The target was a HAD family hydrolase from the FCB group.

Target sequence: MLGEKCDVIEAVVFDMDGLLVDSEPVWFEARRELLSRFGKRWTDADQEGLMGVSTATWVAYVWEKLEGAMARDEVLEHVVGIMAASYEHGDVPLLPGAVDALDYCAARFRVGLASGSPRVLIDAALTGADWHRYFEVVLSSDECAHGKPAPDVYLEVLRRMQVSPAQAVVLEDSSAGVRAGKAANAKVVAVPRAYTAPDDPGIGLADARIDSLRSLPDVLDAM

Starting binder sequence: MTRKEKIIAELRAQKEAIKAGLFGIAKAIKEEMGDDSYDERHAVYRAITLVDDFYAEQENEVKR

Here is the predicted structure of the unmutated complex.
């Protein structure tokens, strides 16, 4: 029956940052390293002020902190370059349960990846973690017209997989990511980070919430 | 409440108590070290994530 809630799950689409990869400290170290090359400091307050902001916003902020040491249009490339080198060296800090969740889903569903990170970082992380084999489709929001919370990256992954959103589950850790998955008309399981506010209204939009990817089999069975 | 449900409720209560303590430690580190505490506080947040992981595994064991 069209529109019924009992659609069988065919695909699971993973976010990357904050779900599979503990990328925030990698961003912190890359920015700290870049600024230190020019005798500048990158502080906790700087990093905390950028949590959840757009690429354009954090690039402008880092550029201002560099006080003219670097052209604004080079900032993204240098920060991303530092991170990509770290990932390719195999320094991909995995979140607990990530491998088990990928193994579980790849054995049972078609699997995609939809990330807000630039494509070069996604590729570096997948290479360093040896995870390319899990994903039928890998897409960056940078390859779409609009980033999260707009649904573009999830709609395009599912279109390439030829899977209806009604038969897909999106796994996300962030308010913007949950909003993107819901806007795509997919079911969303939220796995928020420890420091996410307990009552975050974007997280509250998810169809289910779990504290750990180790609970993923149970929540998928209940859907 | 079944025995399994009671055990799971006890595991969750233990988890929340441990996490509350770890959040308190992260706060204390911030107060002590100020703007030079990211690495230390991140280590505590990672410990909280590992606590969630551990207790999710324990719940899975009980359900088996």
């Amino acid at each position: 029956m069209l529109g019924e809630k009992c659609d069988v799950i065919e695909a699971v689409v993973f976010d990357m940052d904050g779900l599979l990869v503990d990328s925030e400290p990698v961003w912190f170290e890359a920015r700290r390293e870049l600024l230190s090359r020019f005798g500048k400091r990158w502080t906790d307050a700087d990093q905390e002020g950028l949590m959840g902001v757009s690429t354009a916003t954090w690039v402008a902020y880092v550029w201002e902190k560099l006080e003219g040491a670097m052209a604004r249009d080079e900032v993204l490339e240098h920060v991303v370059g530092i991170m990509a080198a770290s990932y390719e060296h195999g320094d991909v800090p995995l979140l607990p349960g990530a491998v088990d969740a990928l193994d579980y889903c790849a054995a049972r569903f078609r699997v995609g990846l939809a990330s807000g990170s630039p494509r070069v970082l996604i590729d570096a992380a997948l290479t360093g973690a040896d995870w390319h084999r899990y994903f039928e489709v890998v897409l960056s929001s940078d390859e779409c017209a609009h980033g999260k919370p707009a649904p573009d990256v999830y709609l395009e992954v599912l279109r390439r997989m030829q899977v209806s959103p009604a038969q897909a589950v999106v796994l996300e850790d962030s308010s913007a990511g949950v909003r993107a998955g819901k806007a795509a008309n997919a079911k969303v399981v939220a796995v928020p980070r420890a420091y996410t506010a307990p009552d975050d209204p974007g997280i509250g939009l998810a169809d289910a919430r779990i504290d750990s990817l180790r609970s993923l089999p149970d929540v998928l069975d209940a859907m | 409440m079944t025995r399994k449900e009671k055990i799971i409720a006890e595991l969750r209560a233990q988890k929340e108590a441990i996490k509350a303590g770890l959040f308190g430690i992260a706060k204390a580190i911030k107060e002590e070290m100020g703007d030079d505490s990211y690495d230390e506080r991140h280590a505590v947040y990672r410990a909280i994530t590992l606590v969630d992981d551990f207790y999710a595994e324990q719940e899975n064991e009980v359900k088996r």

All structures and binding outcomes described here are predictions made by computer, and none was measured experimentally.

## Variant 1: Y38I

Binding with Y38I was predicted to be far worse than that of the running best, at this stage the starting design. Y38, at the beginning of the binder's second helix, had rested against the target's P25 and F28 and formed a backbone hydrogen bond with its D44. With isoleucine, the binder could not be placed reliably on the target, leaving no new contacts to compare. A shorter, branched side chain probably could not cover the surface reached by the aromatic ring, and the substitution was discarded.

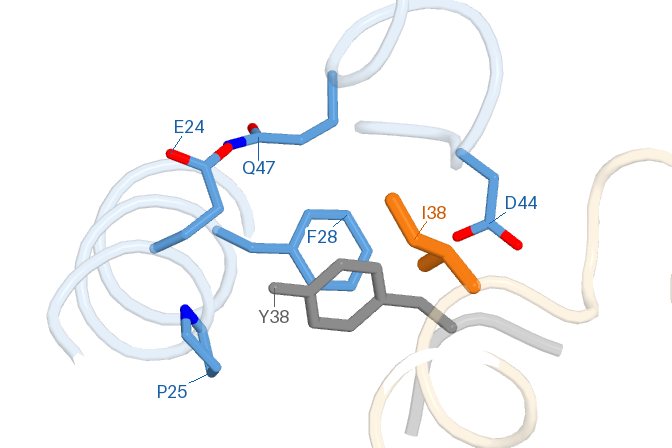
Y38I is shown near the target's E24, P25, F28, D44 and Q47, with the old side chain in gray, the new one in orange and target residues in blue. Dashes in these pictures mark polar contacts in a single prediction; the text follows the consensus of the predictions, so the two can differ.

## Variant 2: Y45M

As far as predicted binding went, Y45M was severely detrimental. Further along the second helix, the binder's Y45 had lain against Y195 in a target loop, whereas the methionine variant had no dependable docked position. Methionine is hydrophobic but flexible, and it may have been a poor substitute for a rigid ring meeting another aromatic residue. Y45 was retained.

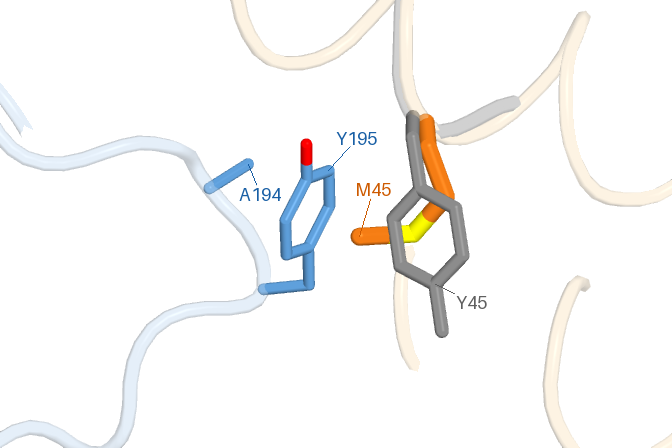
Y45M, overlaid on the earlier design's pose, is shown with the target's A194 and Y195.

## Variant 3: H42Y

In the H42Y variant, the modelled association with the target was stronger than in the running best. H42, in the binder's second helix, had formed a hydrogen bond with the target's D22 and touched its P25. Tyrosine preserved both interactions, added a hydrogen bond to R193 and packed against D22, E24 and Y195. Its longer, hydroxyl-tipped side chain thus linked two separate stretches of the target, which plausibly accounted for the gain.

Nearby contacts also shifted. The binder's Y38 left the target's P25 for D44 and Q47, its D35 came against the target's A45, and its R41 lost a salt bridge to D44. H42Y was carried forward as the running best.

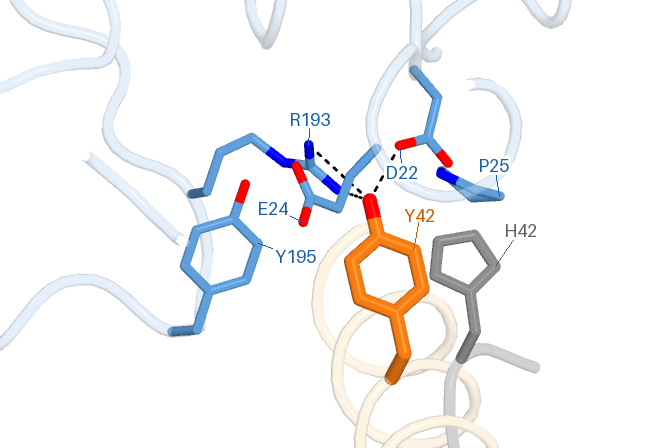
H42Y is shown among the target's D22, E24, P25, R193 and Y195.

## Variant 4: Y42L

The Y42L variant lost predicted affinity relative to the running best. Of the contacts made by tyrosine, leucine kept only the packing against the target's E24, and its side chain could form neither hydrogen bond. Salt bridges from the binder's K30 and R46 to the target's E48 and D22, respectively, also disappeared. Together with the histidine result, this suggested that the site rewarded reach and hydrogen bonding more than hydrophobicity alone. Y42 was kept.

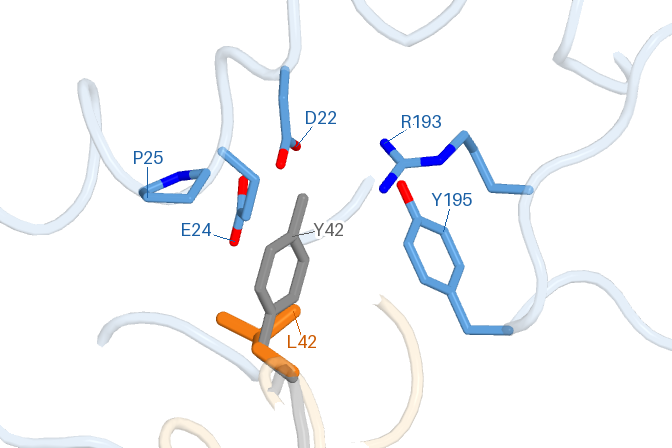
Y42L is shown with the target's D22, E24, P25, R193 and Y195.

## Variant 5: Y38K

With Y38K in place, the binder was predicted to underperform the running best by a wide margin. By now the binder's Y38 formed a hydrogen bond with the target's E24, maintained its backbone bond to D44, and packed against F28, D44, Q47, E48 and M51. Lysine might have seemed suited to these acidic surroundings, but no credible complex emerged. As with isoleucine, the likely shortcoming was the missing ring and hydroxyl, for which a positive charge did not compensate. The substitution was dropped.

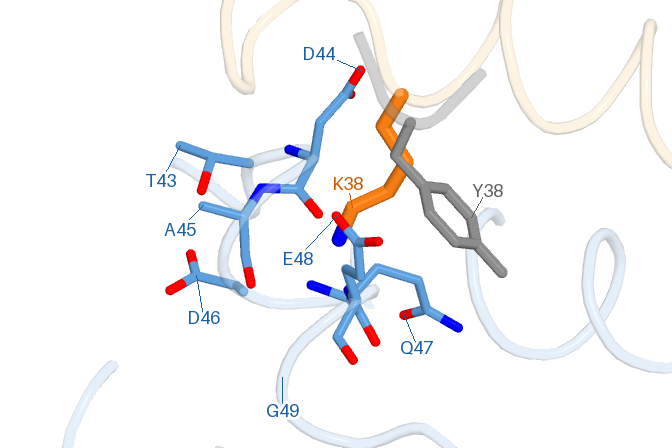
Y38K, overlaid on the earlier design's pose, is shown beside target residues T43 through G49.

## Variant 6: D52Y

The prediction for D52Y placed it far below the running best. D52, in the binder's second helix, had sat against the target's D211 despite their shared negative charge. Tyrosine removed that apparent repulsion, yet the variant had no well-defined binding mode. The contacts did not explain this result, although the bulky ring may have lacked room. D52 remained.

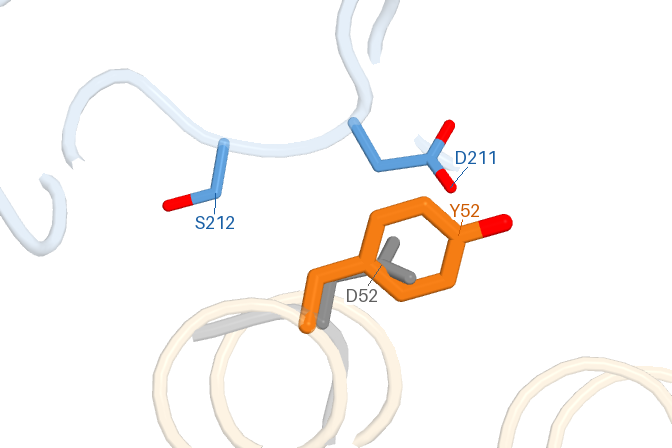
D52Y, overlaid on the earlier design's pose, is shown with the target's D211 and S212.

## Variant 7: D53P

Binding with D53P was computed to be much poorer than that of the running best. The binder's D53 had packed against the target's P96 and R214 and formed a salt bridge with the latter. With proline, no trustworthy arrangement of the two proteins was obtained. Proline both removes the charge and, lacking an amide hydrogen, tends to disrupt the middle of a helix. Either effect could have been responsible, and the substitution was not adopted.

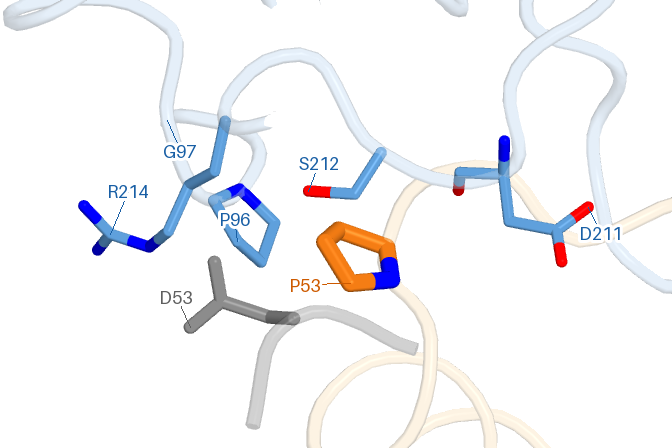
D53P, overlaid on the earlier design's pose, is shown with the target's P96, G97, D211, S212 and R214.

## Variant 8: E57I

In terms of expected binding, E57I was beneficial. E57, toward the far end of the binder's second helix, had only grazed the target's R214 despite their opposite charges. Isoleucine packed against that arginine, whose side chain offers a stretch of hydrocarbon as well as a charged tip. The closer contact was the probable source of the improvement, and E57I joined H42Y in the running best.

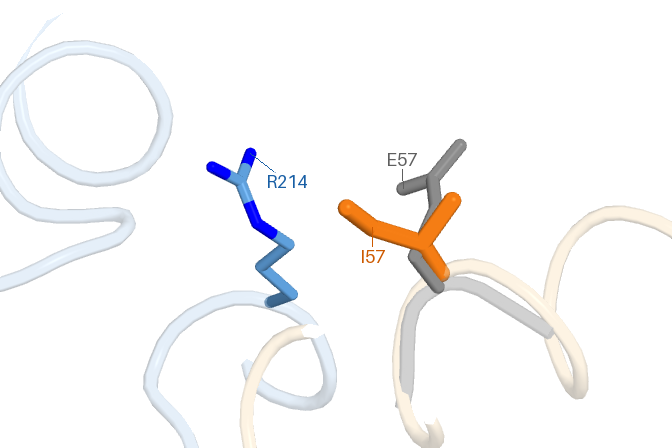
E57I is shown beside the target's R214.

## Variant 9: K19D

In the K19D variant, the predicted interaction with the target was far weaker than in the running best. There, K19 in the binder's first helix had formed a salt bridge with the target's D211. The aspartate variant could not be docked with any certainty. Reversing the charge presumably exchanged attraction for repulsion, at a spot where the binder's E16 and D52 already brought negative charge close to D211. K19 was retained.

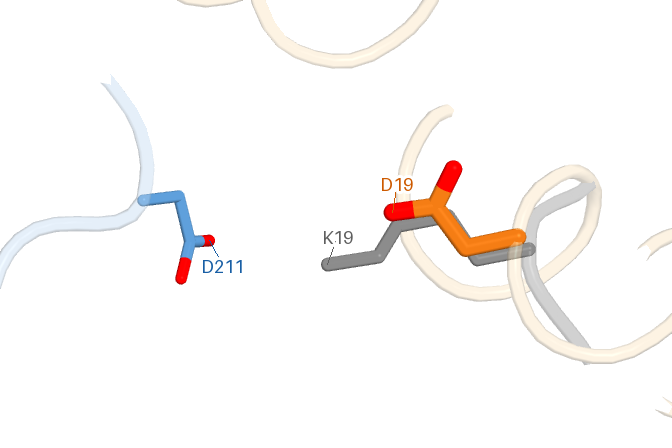
K19D, overlaid on the earlier design's pose, is shown with the target's D211.

## Variant 10: D39R

The D39R variant gained predicted affinity over the running best. D39, near the start of the binder's second helix, had formed a salt bridge with the target's R32. Arginine gave this up for a salt bridge and a backbone hydrogen bond with the target's D44, and it packed against both F28 and D44. The binder's Y38 also gained packing against the target's E24. A long, positive side chain appeared to suit this patch because it could engage the aromatic and the acidic residue together. D39R was incorporated into the running best.

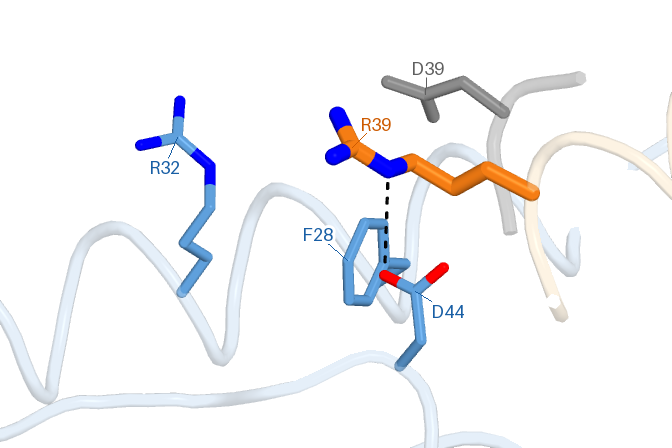
D39R is shown with the target's F28, R32 and D44.

## Variant 11: I57L

With I57L in place, the binder roughly matched the running best in predicted binding. Leucine packed against the target's R214 as isoleucine had, suggesting that the contact did not depend on where the side chain branched. I57 was kept.

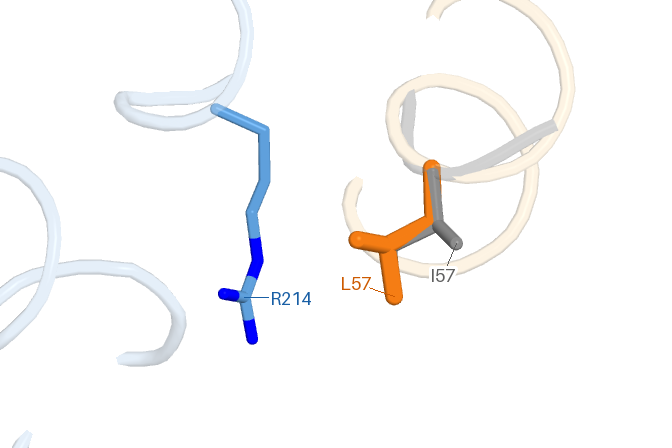
I57L is shown next to the target's R214.

## Variant 12: F23S

The prediction for F23S placed it about level with the running best. F23, in the binder's first helix, had rested on the target's A194, whereas serine made no lasting contact. The binder's R39 also ceased to pack against the target's D44. Neither loss carried an evident cost, which implied that this ring, although at the interface, contributed little. F23 stayed in the running best.

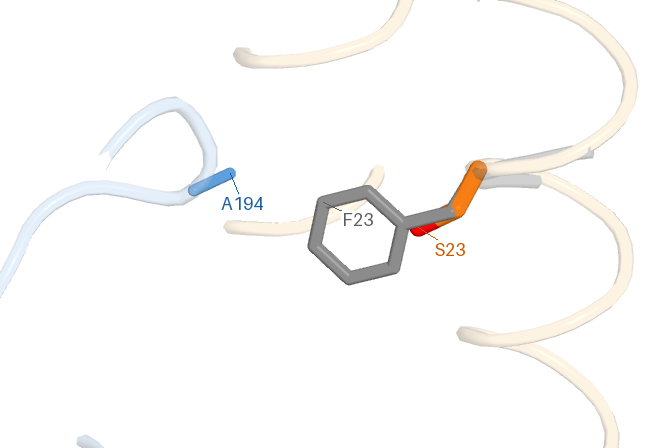
F23S is shown near the target's A194.

## Variant 13: I57R

Binding with I57R was expected to be about equal to that of the running best. Like isoleucine, arginine packed against the target's R214, although it brought two positive charges close together. Isoleucine, leucine and arginine had therefore all made this contact and fared similarly, whereas glutamate had scarcely made it and fared worse. Packing seemed to matter more here than charge complementarity. I57 was again retained.

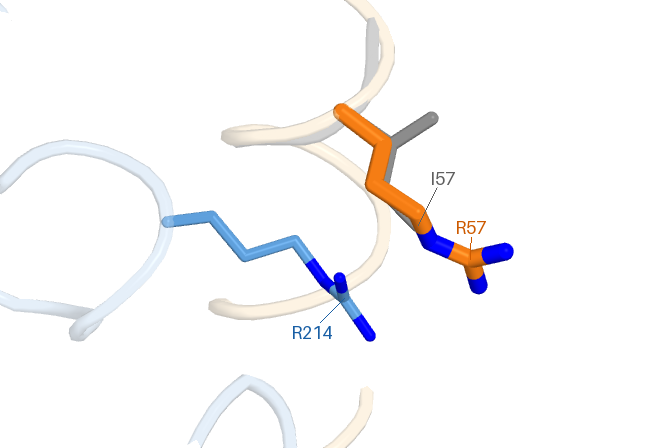
I57R is shown alongside the target's R214.

## Variant 14: K15L

For modelled binding to the target, K15L was highly detrimental. K15, in the binder's first helix, had formed a salt bridge with the target's D211, but leucine had no persistent partner. New packing between the binder's A56 and the target's R214 did not make up the difference. Since merely neutralizing this position was so costly, the salt bridge itself was probably important. The substitution was discarded.

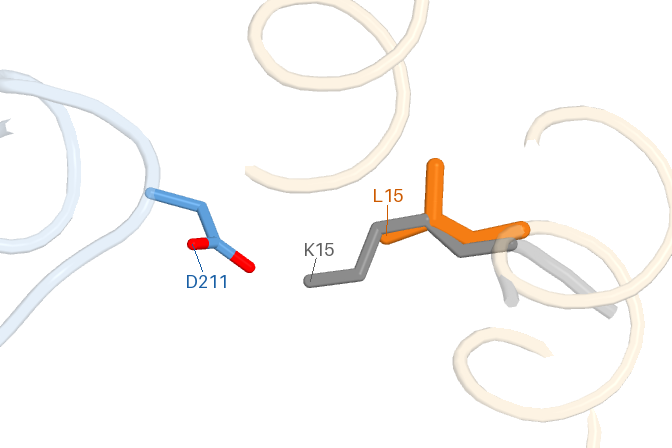
K15L is shown with the target's D211.

## Variant 15: Y38P

In the Y38P variant, the computed association was much weaker than in the running best. The binder still adopted a defined pose, but proline touched only the target's F28 and D44. Tyrosine's hydrogen bond to E24 and its packing against E24, Q47, E48 and M51 were gone, as were the backbone hydrogen bonds from binder positions 38 and 39 to the target's D44. Proline's missing amide hydrogen may have compounded the problem, but the loss shared with isoleucine and lysine was the tyrosine side chain. Y38 was kept.

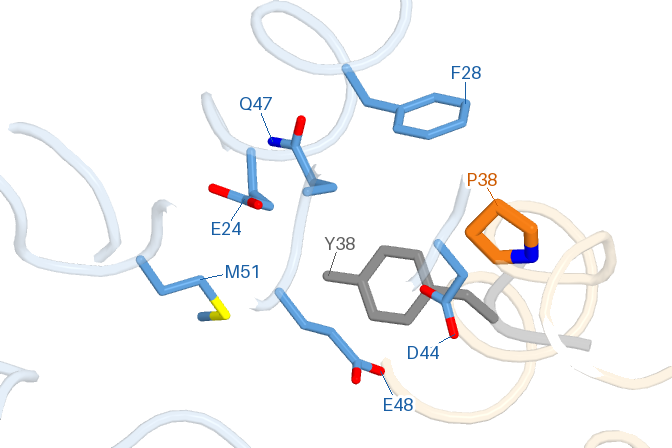
Y38P is shown with the target's E24, F28, D44, Q47, E48 and M51.

## The final design and the target's preferences

The best design overall combined H42Y, E57I and D39R. It was predicted to bind far better than the starting design, and its interface was modelled with confidence.

Final binder sequence: MTRKEKIIAELRAQKEAIKAGLFGIAKAIKEEMGDDSYRERYAVYRAITLVDDFYAIQENEVKR

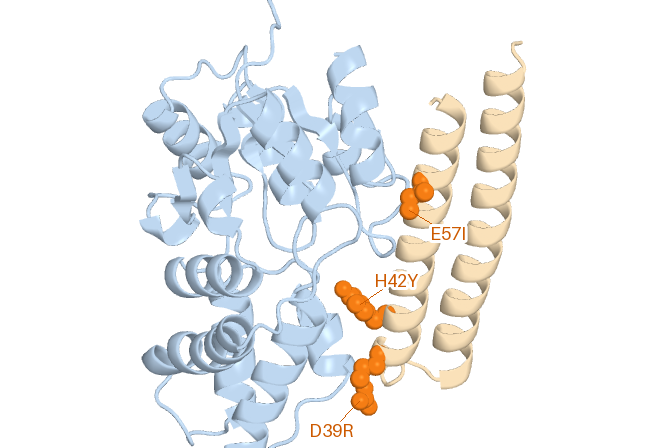
The whole final complex is shown with the target in pale blue, the binder in pale orange and the side chains that differ from the start as orange spheres.

The predictions favored a binder whose second helix presented three tyrosines. Y38 covered the target surface around E24, D44, Q47, E48 and M51, Y42 bridged the target's D22 and R193 with hydrogen bonds, and Y45 lay against its A194 and Y195. Every non-aromatic replacement tried at these positions lowered predicted binding.

Positive side chains were favored at binder position 39, facing the target's D44, and at positions 15 and 19, facing its D211. Near the target's R214, the predictions supported keeping the binder's D53 and giving position 57 a side chain that packed against the arginine, with isoleucine, leucine and arginine serving about equally. Position 23 tolerated the loss of its ring. Beyond removing the tyrosines, the changes that the predictions argued against were neutralizing K15, reversing the charge of K19, placing a bulky tyrosine at position 52 and introducing proline at position 53.